The target is an Mth938-like domain-containing protein from an unclassified Kangiella.

Target sequence: MNSYDNSKIIINGVSYSEPIAINGEKIITNSAIPAIKDMSIKDLKSLGFSDYEVVLLGTGNTLEFPDWELVEEAQCLGTPLEIMNTGAACRTFAILAGEGRKVLAILQP

Starting nanobody, numbered sequentially along the chain: EVQLVESGGGLVQAGESLRLSCAASGSLSGFRLAGWYRQPPGKQREGVAAIMRFGYRMYAESVKGRFAISKANAKNTVYLQMNSLRPEDTAVYYCKVIMGKTKYWGQGTQVTVSS

Co-folded model of the target and the binder:
């Protein structure tokens, strides 16, 4: 069960207070995920952006937003990027992954 | 293959409101981003407001709290509600939609705000 509560991301009973990425199989742990305002197209590509049907970016509950140009550039990479708060991202991920779709969720606490 | 036609522009007084419409010639199901951009006189085109397929909305700082973007799914139409207009909002406003990897632009509609 994946959830978001009190700025913590909970994946299979384990709590994370730092940004993480998940797909339908595992937590991706071999890359540092920057804060939302510092995220670049290179960061998205390093997470295998193009390998998925959709990529979800959970923004936490902060006022920081992705750069306008990042959002536009990402839409043209061949995989749609969708942005929402982290709780919504966890719920949307569960639905899409449960349907067997190849989804990546990049989650900010 | 998608044609975008803007309407709703015109001349208004500062403080008044306008609603811009962008009608698409075909279905916008599968859009990745729909938005409004503007080109003020003598300046480069800049982003104003955009909406993504799952409902995320973003706004230029200069219009935040005054402008609202929406989309009518059944009508394949994107709207920009512009409240509390200022002379510096004067520009040609363009609709943009991203479908797949392709960007589509309208021809623009003039908005002029007089003091």
């Amino acid at each position: 069960m994946n959830s978001y509560d009190n700025s913590k991301i909970i994946i299979n009973g384990v709590s994370y207070s730092e940004p993480i990425a998940i797909n339908g199989e595992k937590i991706i742990t071999n890359s540092a995920i920057p804060a939302i305002k510092d995220m670049s197209i290179k960061d998205l590509k390093s997470l295998g952006f193009s390998d998925y049907e959709v990529v979800l970016l959970g923004t936490g509950n902060t006022l920081e937003f992705p750069d306008w140009e990042l959002v536009e550039e990402a839409q043209c990479l061949g995989t749609p990027l969708e942005i929402m708060n982290t709780g919504a991202a966890c719920r949307t991920f569960a639905i899409l992954a449960g349907e067997g779709r190849k989804v990546l969720a990049i989650l900010q606490p | 293959e998608v044609q975008l036609v803007e309407s709703g522009g015109g001349l208004v007084q500062a403080g008044e409101s306008l609603r811009l419409s962008c009608a698409a010639s075909g279905s916008l199901s599968g859009f990745r981003l729909a938005g409004w951009y503007r080109q003020p006189p003598g300046k480069q085109r800049e982003g104003v407001a955009a909406i993504m397929r799952f409902g995320y909305r973003m706004y230029a700082e200069s219009v935040k709290g005054r402008f609202a973007i929406s989309k009518a799914n059944a009508k394949n139409t994107v709207y920009l509600q512009m409240n509390s207009l200022r002379p510096e909002d004067t520009a040609v406003y363009y609709c943009k939609v991203i479908m797949g990897k392709t960007k589509y632009w309208g021809q623009g509609t003039q908005v002029t705000v007089s003091s």

All structures and binding effects described here are computed predictions, not measurements.

## Candidate 1: R53L/K101R

The nanobody's Arg53, in CDR2, only grazes target Glu82, while Lys101, in CDR3, rests against target Gly78. Swapping them for leucine and arginine is expected to hurt, so the starting design remains the baseline.

Leu53 stays at the fringe of Glu82, and Arg101 hydrogen-bonds to the backbone of target Leu77. Nearby CDR2 residues even gain packing, so the contacts don't explain the decline.

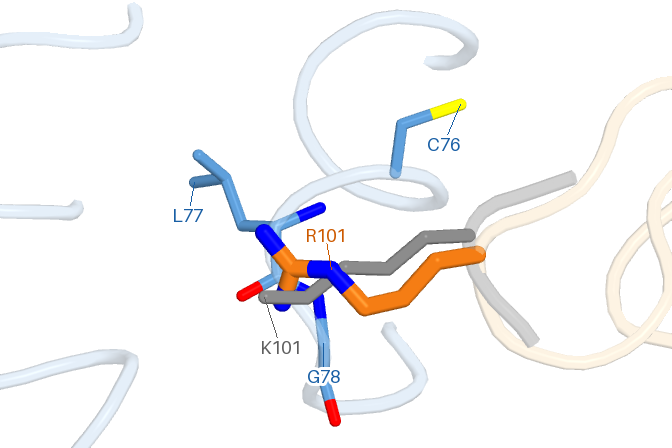
K101R near target Cys76, Leu77 and Gly78, with the old side chain in gray, the new one in orange and target residues in blue. Throughout, dashed lines are the polar contacts of just the one model drawn; only those that persist from model to model count as bonds in the text.

## Candidate 2: R53G/F54Y

Arg53 now changes along with its neighbor Phe54, which packs against target Glu82 and Met84 and hydrogen-bonds to Glu82 through its own backbone. This pair is expected to hurt binding.

Gly53 makes no lasting contact. Tyr54 bonds to the backbone of target Ile83 but gives up the Glu82 bond and the Met84 contact. Accommodating the hydroxyl, or glycine's added flexibility, may shift the loop.

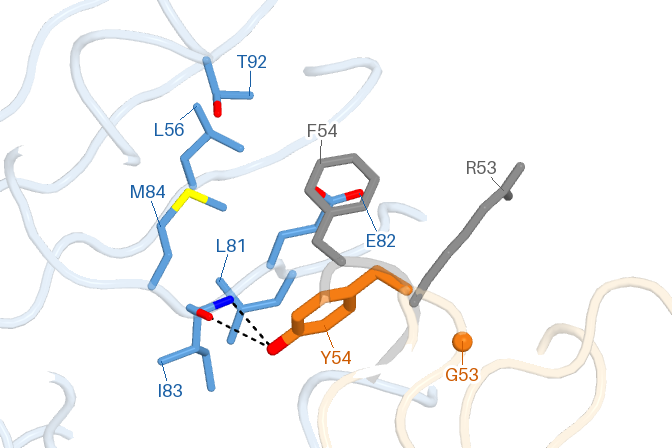
F54Y and R53G, with target Leu56, Glu82, Ile83 and Met84.

## Candidate 3: L33G/M52W

Leu33 in CDR1 leans on target Gln75, and Met52 in CDR2 touches target Val71 and Ile83. Replacing them with glycine and tryptophan is expected to hurt badly.

The nanobody can no longer be placed reliably on the target. Glycine may leave a gap, or tryptophan may be too bulky for the space between the target's helix and strand.

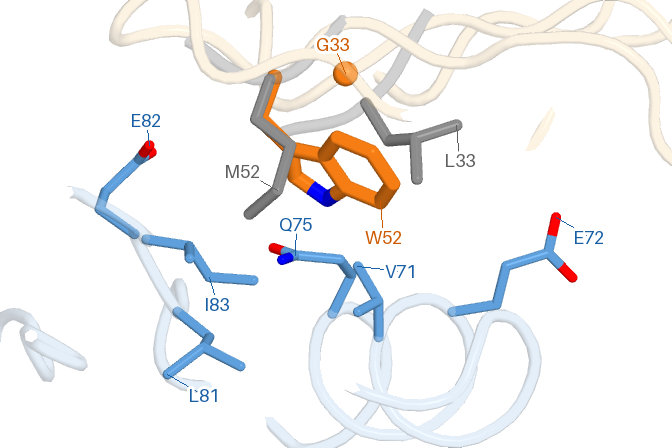
M52W and L33G laid onto the earlier design's pose, near target Val71, Gln75 and Ile83.

## Candidate 4: R32S/I98M

Arg32 in CDR1 hydrogen-bonds to the target backbone at Gln75 and Gly78 and lies against Pro80. Ile98 in CDR3 contacts target Gln75 and Cys76. Together, the swaps are expected to hurt severely.

No trustworthy bound arrangement emerges. Serine is probably too short to reach the backbone oxygens that arginine uses, though Met98 could share the blame.

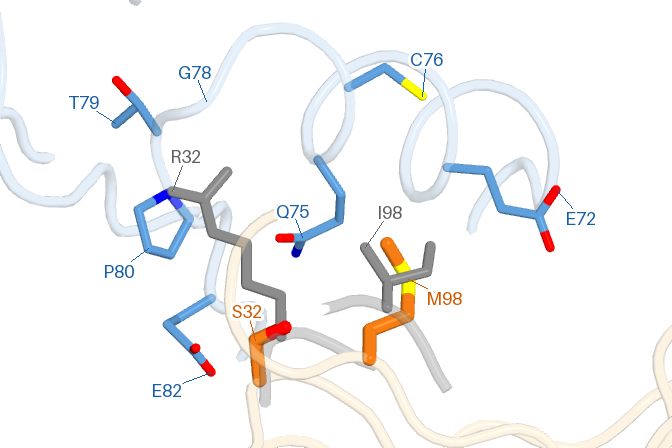
R32S and I98M, with target Gln75, Cys76, Gly78 and Pro80.

## Candidate 5: Y56L/I98F

Tyr56 in CDR2, which sits against target Phe65 and Ile83, becomes leucine. Ile98, beside target Gln75 and Cys76, becomes phenylalanine. The combination is expected to hurt a great deal.

The modelled complex is too uncertain to read contacts from. A rigid ring at 98 might crowd the target helix, and leucine at 56 offers no polar group, but their effects can't be separated.

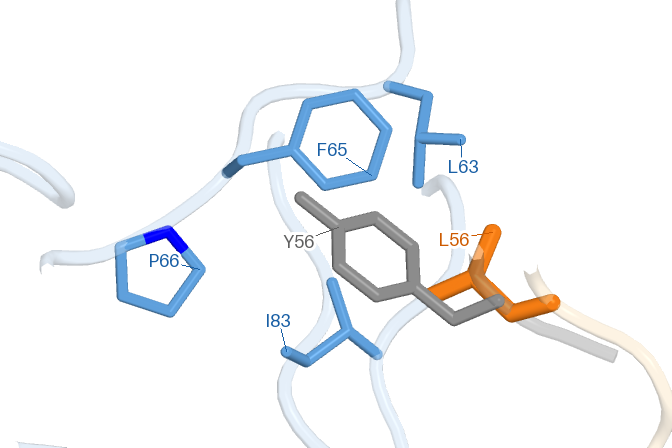
Y56L beside target Leu63, Phe65, Pro66 and Ile83.

## Candidate 6: R32A/R53M

Two nanobody arginines are swapped: Arg32, bonded to the backbone of target Gln75 and Gly78, and Arg53, at the edge of target Glu82. Losing both is expected to hurt substantially.

Ala32 retains only a contact with Gln75. Met53 meets target Pro80 and forms a backbone bond to Glu82, while Phe54 reaches target Leu56, Thr92 and Leu96. That extra packing apparently cannot replace what Arg32 supplies.

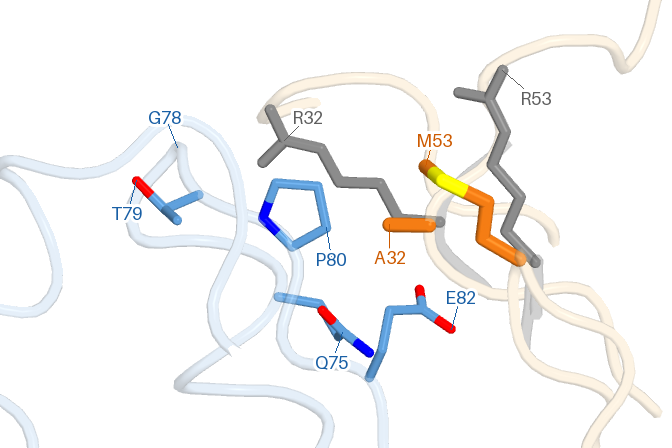
R32A and R53M, with target Gln75, Gly78, Pro80 and Glu82.

## Candidate 7: G100R/K101R

In CDR3, Gly100 brushes target Gln75 and Lys101 rests on target Gly78. Arginine at both positions is expected to help, and this candidate becomes the baseline.

Arg100 finds no steady partner, and Arg101 only skims target Cys76, Leu77 and Gly78, so direct contacts don't account for the gain. Replacing glycine may stiffen the loop, or the added positive charge may suit a target that is acidic overall.

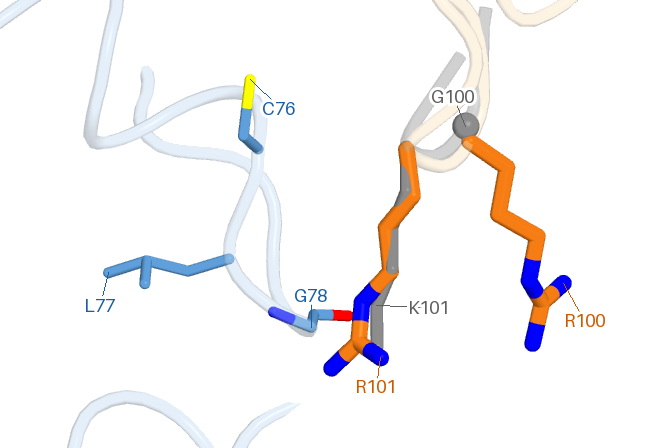
G100R and K101R near target Cys76, Leu77 and Gly78.

## Candidate 8: R53L/R57A

Neither of these CDR2 arginines does much at the interface: Arg53 grazes target Glu82, and Arg57 has no consistent contact. The swaps are expected to help, and both join the baseline.

Leu53 hydrogen-bonds to Glu82 through its backbone, and Ala57 lightly touches target Leu63 and Phe65. Framework Tyr37 gains a bond to target Trp68, although some packing is lost elsewhere. CDR2 may be settling better along the target strand. R53L also appears in the unfavorable first candidate, so the benefit may depend on Ala57 or Arg100.

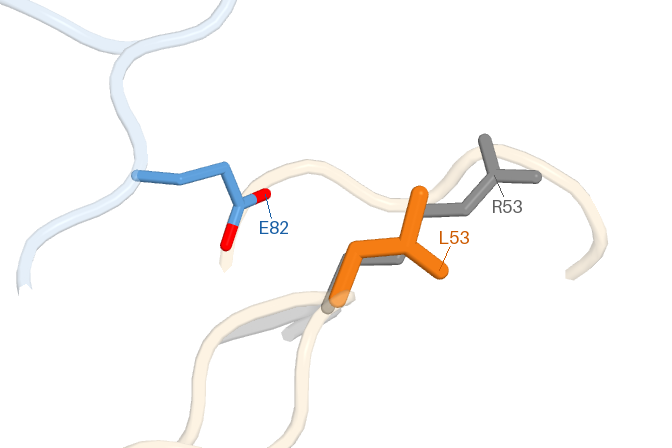
R53L next to target Glu82.

## Candidate 9: I98Q/M99F

In this baseline, CDR3's Ile98 packs against target Glu72, and Met99 just reaches target Gln75. Glutamine and phenylalanine are expected to leave binding about the same, so neither is kept.

Gln98 bonds to the Glu72 backbone and contacts Gln75, while Phe99 stays peripheral. Leu53 loses its bond to target Glu82, so gains and losses may cancel.

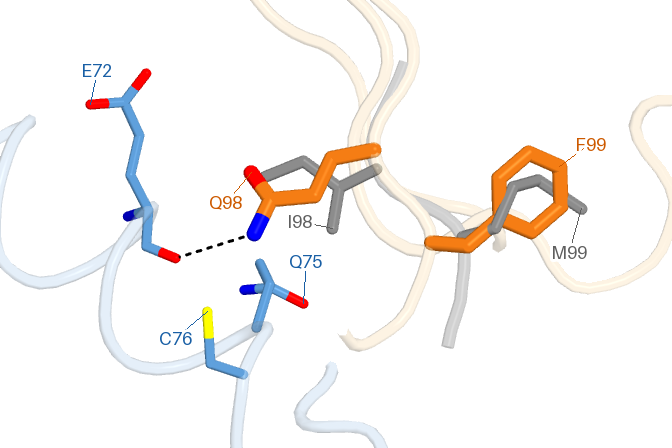
I98Q and M99F, with target Glu72, Gln75 and Cys76.

## Candidate 10: R32L/R100Q

Arg32 now bonds to the backbone of target Gln75 and packs against Gln75 and Pro80. Arg100 hovers near target Gln75, Cys76 and Gly78. This candidate is expected to hurt binding sharply.

Leu32 covers much the same surface but has no side-chain hydrogen-bond donor, and Gln100 holds no contact. Shape alone seems insufficient at 32, though removing positive charge at both sites may also matter.

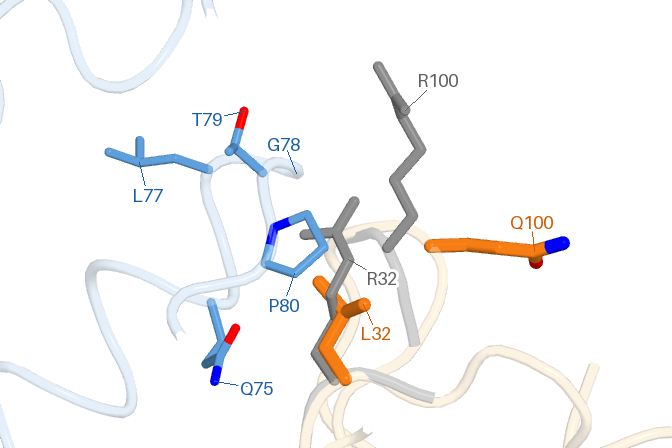
R32L and R100Q near target Gln75, Gly78 and Pro80.

## Candidate 11: F54N/A57L

The nanobody's Phe54 lies against target Glu82, Thr92 and Leu96, with its backbone bonded to Glu82. Ala57 sits at the margin of target Leu63 and Phe65. Swapping in asparagine and leucine is expected to hurt greatly.

Asn54 trades those contacts for a bond to the backbone of target Ile83, and Leu57 hardly reaches Phe65. As with tyrosine, a new polar contact at 54 seems poor compensation for phenylalanine's fit.

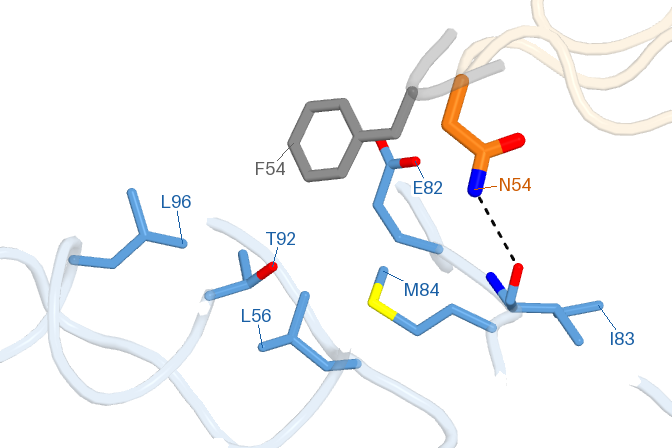
F54N among target Glu82, Ile83, Thr92 and Leu96.

## Candidate 12: R32L/L33M

Both swaps fall in CDR1, where Arg32 holds the backbone of target Gln75 and Leu33 now touches target Glu72. They are expected to hurt by a wide margin.

Leu32 packs against target Gln75, Gly78 and Pro80, and Met33 against Val71 and Gln75. With so much packing present, the missing arginine bond and charge are the likeliest cause, although Met33 is not tested alone.

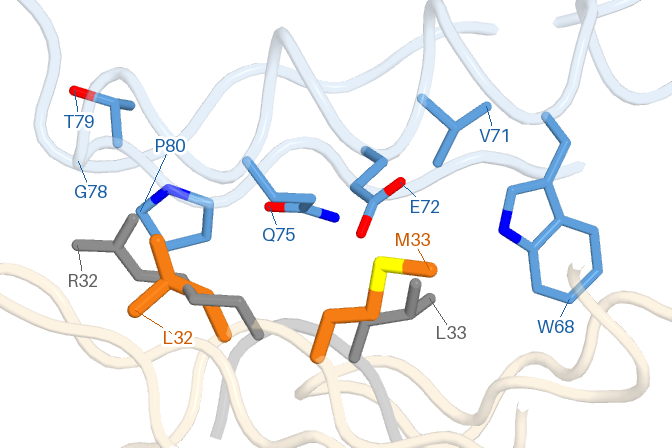
R32L and L33M, with target Val71, Glu72, Gln75 and Pro80.

## Candidate 13: Y56F/K96R

Tyr56 in CDR2 contacts target Leu63 and Met84 in this baseline, and Lys96 in CDR3 forms a salt bridge with target Glu72. Both swaps are chemically conservative, yet they are expected to hurt heavily.

Phe56 keeps Met84 but exchanges Leu63 for target Ala88. Arg96 preserves the salt bridge, while the nanobody's Tyr37 loses its bond to target Trp68. The missing hydroxyl may reposition residue 56, or the larger arginine may disturb its neighbors.

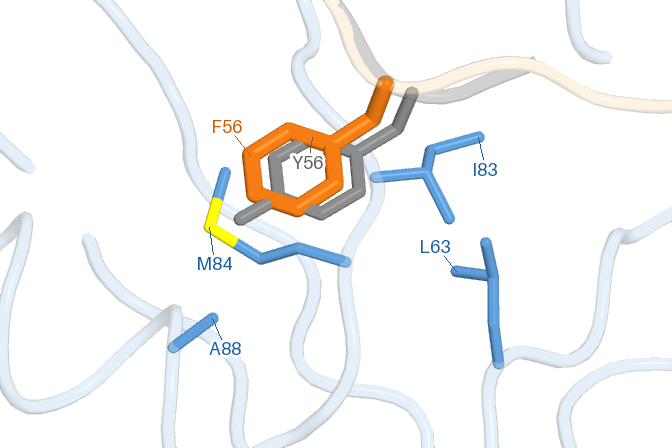
Y56F beside target Leu63, Ile83, Met84 and Ala88.

## Candidate 14: L33R/Y59F

Leu33 in CDR1 rests on target Glu72, and Tyr59 in CDR2 makes only glancing contact with target Trp68. Arginine and phenylalanine here are expected to hurt severely.

The prediction yields no dependable binding geometry. Although arginine could in principle pair with Glu72, it may be too long and polar for this spot, especially with the nanobody's Lys96 already serving that glutamate.

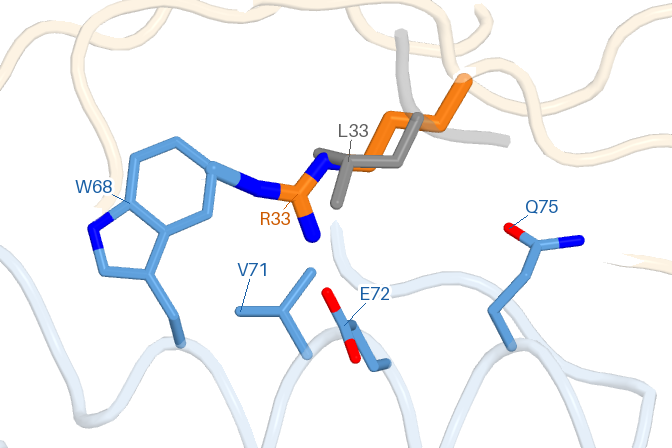
L33R near target Trp68, Val71, Glu72 and Gln75.

## Candidate 15: M52L/Y56S

Within CDR2, Met52 packs against target Phe65, Glu82 and Ile83, and Tyr56 against target Leu63 and Met84. Moving to leucine and serine is expected to help, and both are carried into the baseline.

Leu52 keeps methionine's partners. Ser56 touches Leu63 and Phe65 and hydrogen-bonds to the Ile83 backbone, while nearby Phe54 gains target Leu56 and Met84. A small polar residue may let the loop sit closer to the strand, though the credit belongs to the pair.

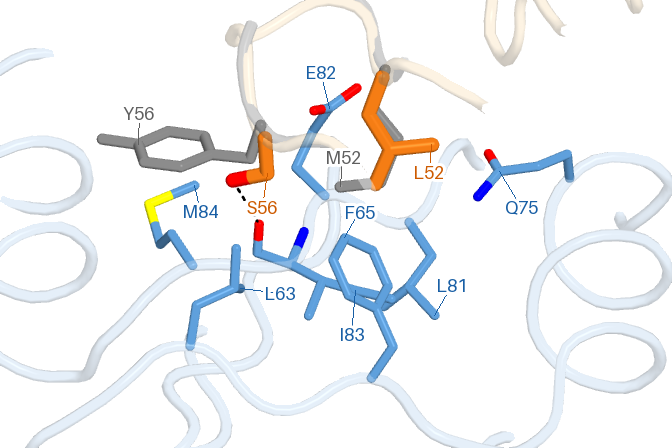
M52L and Y56S, with target Leu63, Phe65, Glu82, Ile83 and Met84.

## Candidate 16: R32L/F54L

Leucine replaces both Arg32, bonded to the backbone of target Gln75, and Phe54, nestled against target Leu56, Glu82, Met84 and Thr92. The change is expected to hurt badly, and the baseline stands.

Leu32 keeps its packing without the hydrogen bond. Leu54 retains its backbone bond and contact with Glu82 but loses the ring's other partners. Both losses plausibly contribute.

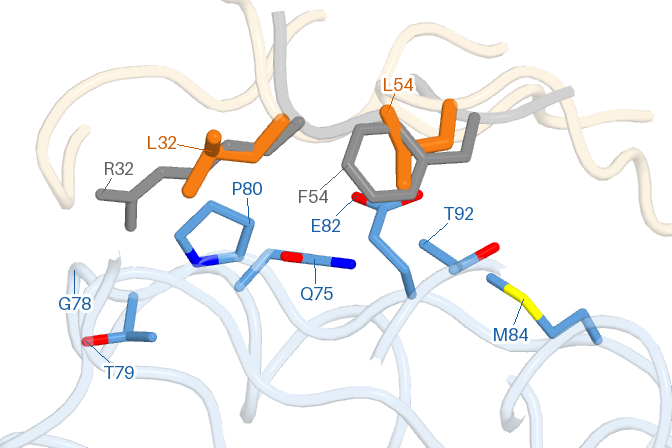
F54L and R32L, with target Gln75, Pro80, Glu82, Met84 and Thr92.

## What this target wants

The best design is candidate 15, which carries M52L/R53L/Y56S/R57A/G100R/K101R. It is predicted to bind far better than the starting nanobody, with a confidently modelled interface.

Final sequence: EVQLVESGGGLVQAGESLRLSCAASGSLSGFRLAGWYRQPPGKQREGVAAILLFGSAMYAESVKGRFAISKANAKNTVYLQMNSLRPEDTAVYYCKVIMRRTKYWGQGTQVTVSS

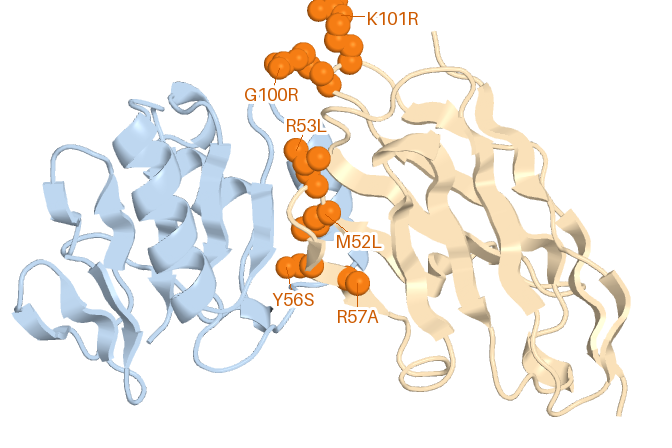
The whole final complex, with the target in pale blue, the nanobody in pale orange and side chains that differ from the start as orange spheres.

Along the target's Glu82 to Met84 strand, the predictions favor a CDR2 that combines backbone hydrogen bonds with hydrophobic packing. That means leucine at 52, the backbones of 53 and 54 bonded to Glu82, phenylalanine at 54 reaching target Leu56, Met84 and Thr92, and a small polar serine at 56 bonded to the Ile83 backbone.

Along the target helix, they favor keeping the nanobody's Arg32 on the Gln75 backbone and its Lys96 paired with Glu72. Binder Leu33 and Ile98 pack against Gln75, while Tyr37, Ala50 and Met58, which are never varied, surround target Trp68. At the edges, arginines at 100 and 101 are favored as a pair, as are Leu53 and Ala57.

The predictions argue against replacing Arg32 or Phe54, since every candidate that does so fares worse, even when it gains other contacts. Glycine or arginine at 33, tryptophan at 52, leucine or phenylalanine at 56, and phenylalanine at 98 also look best avoided, although each is tested only alongside another swap.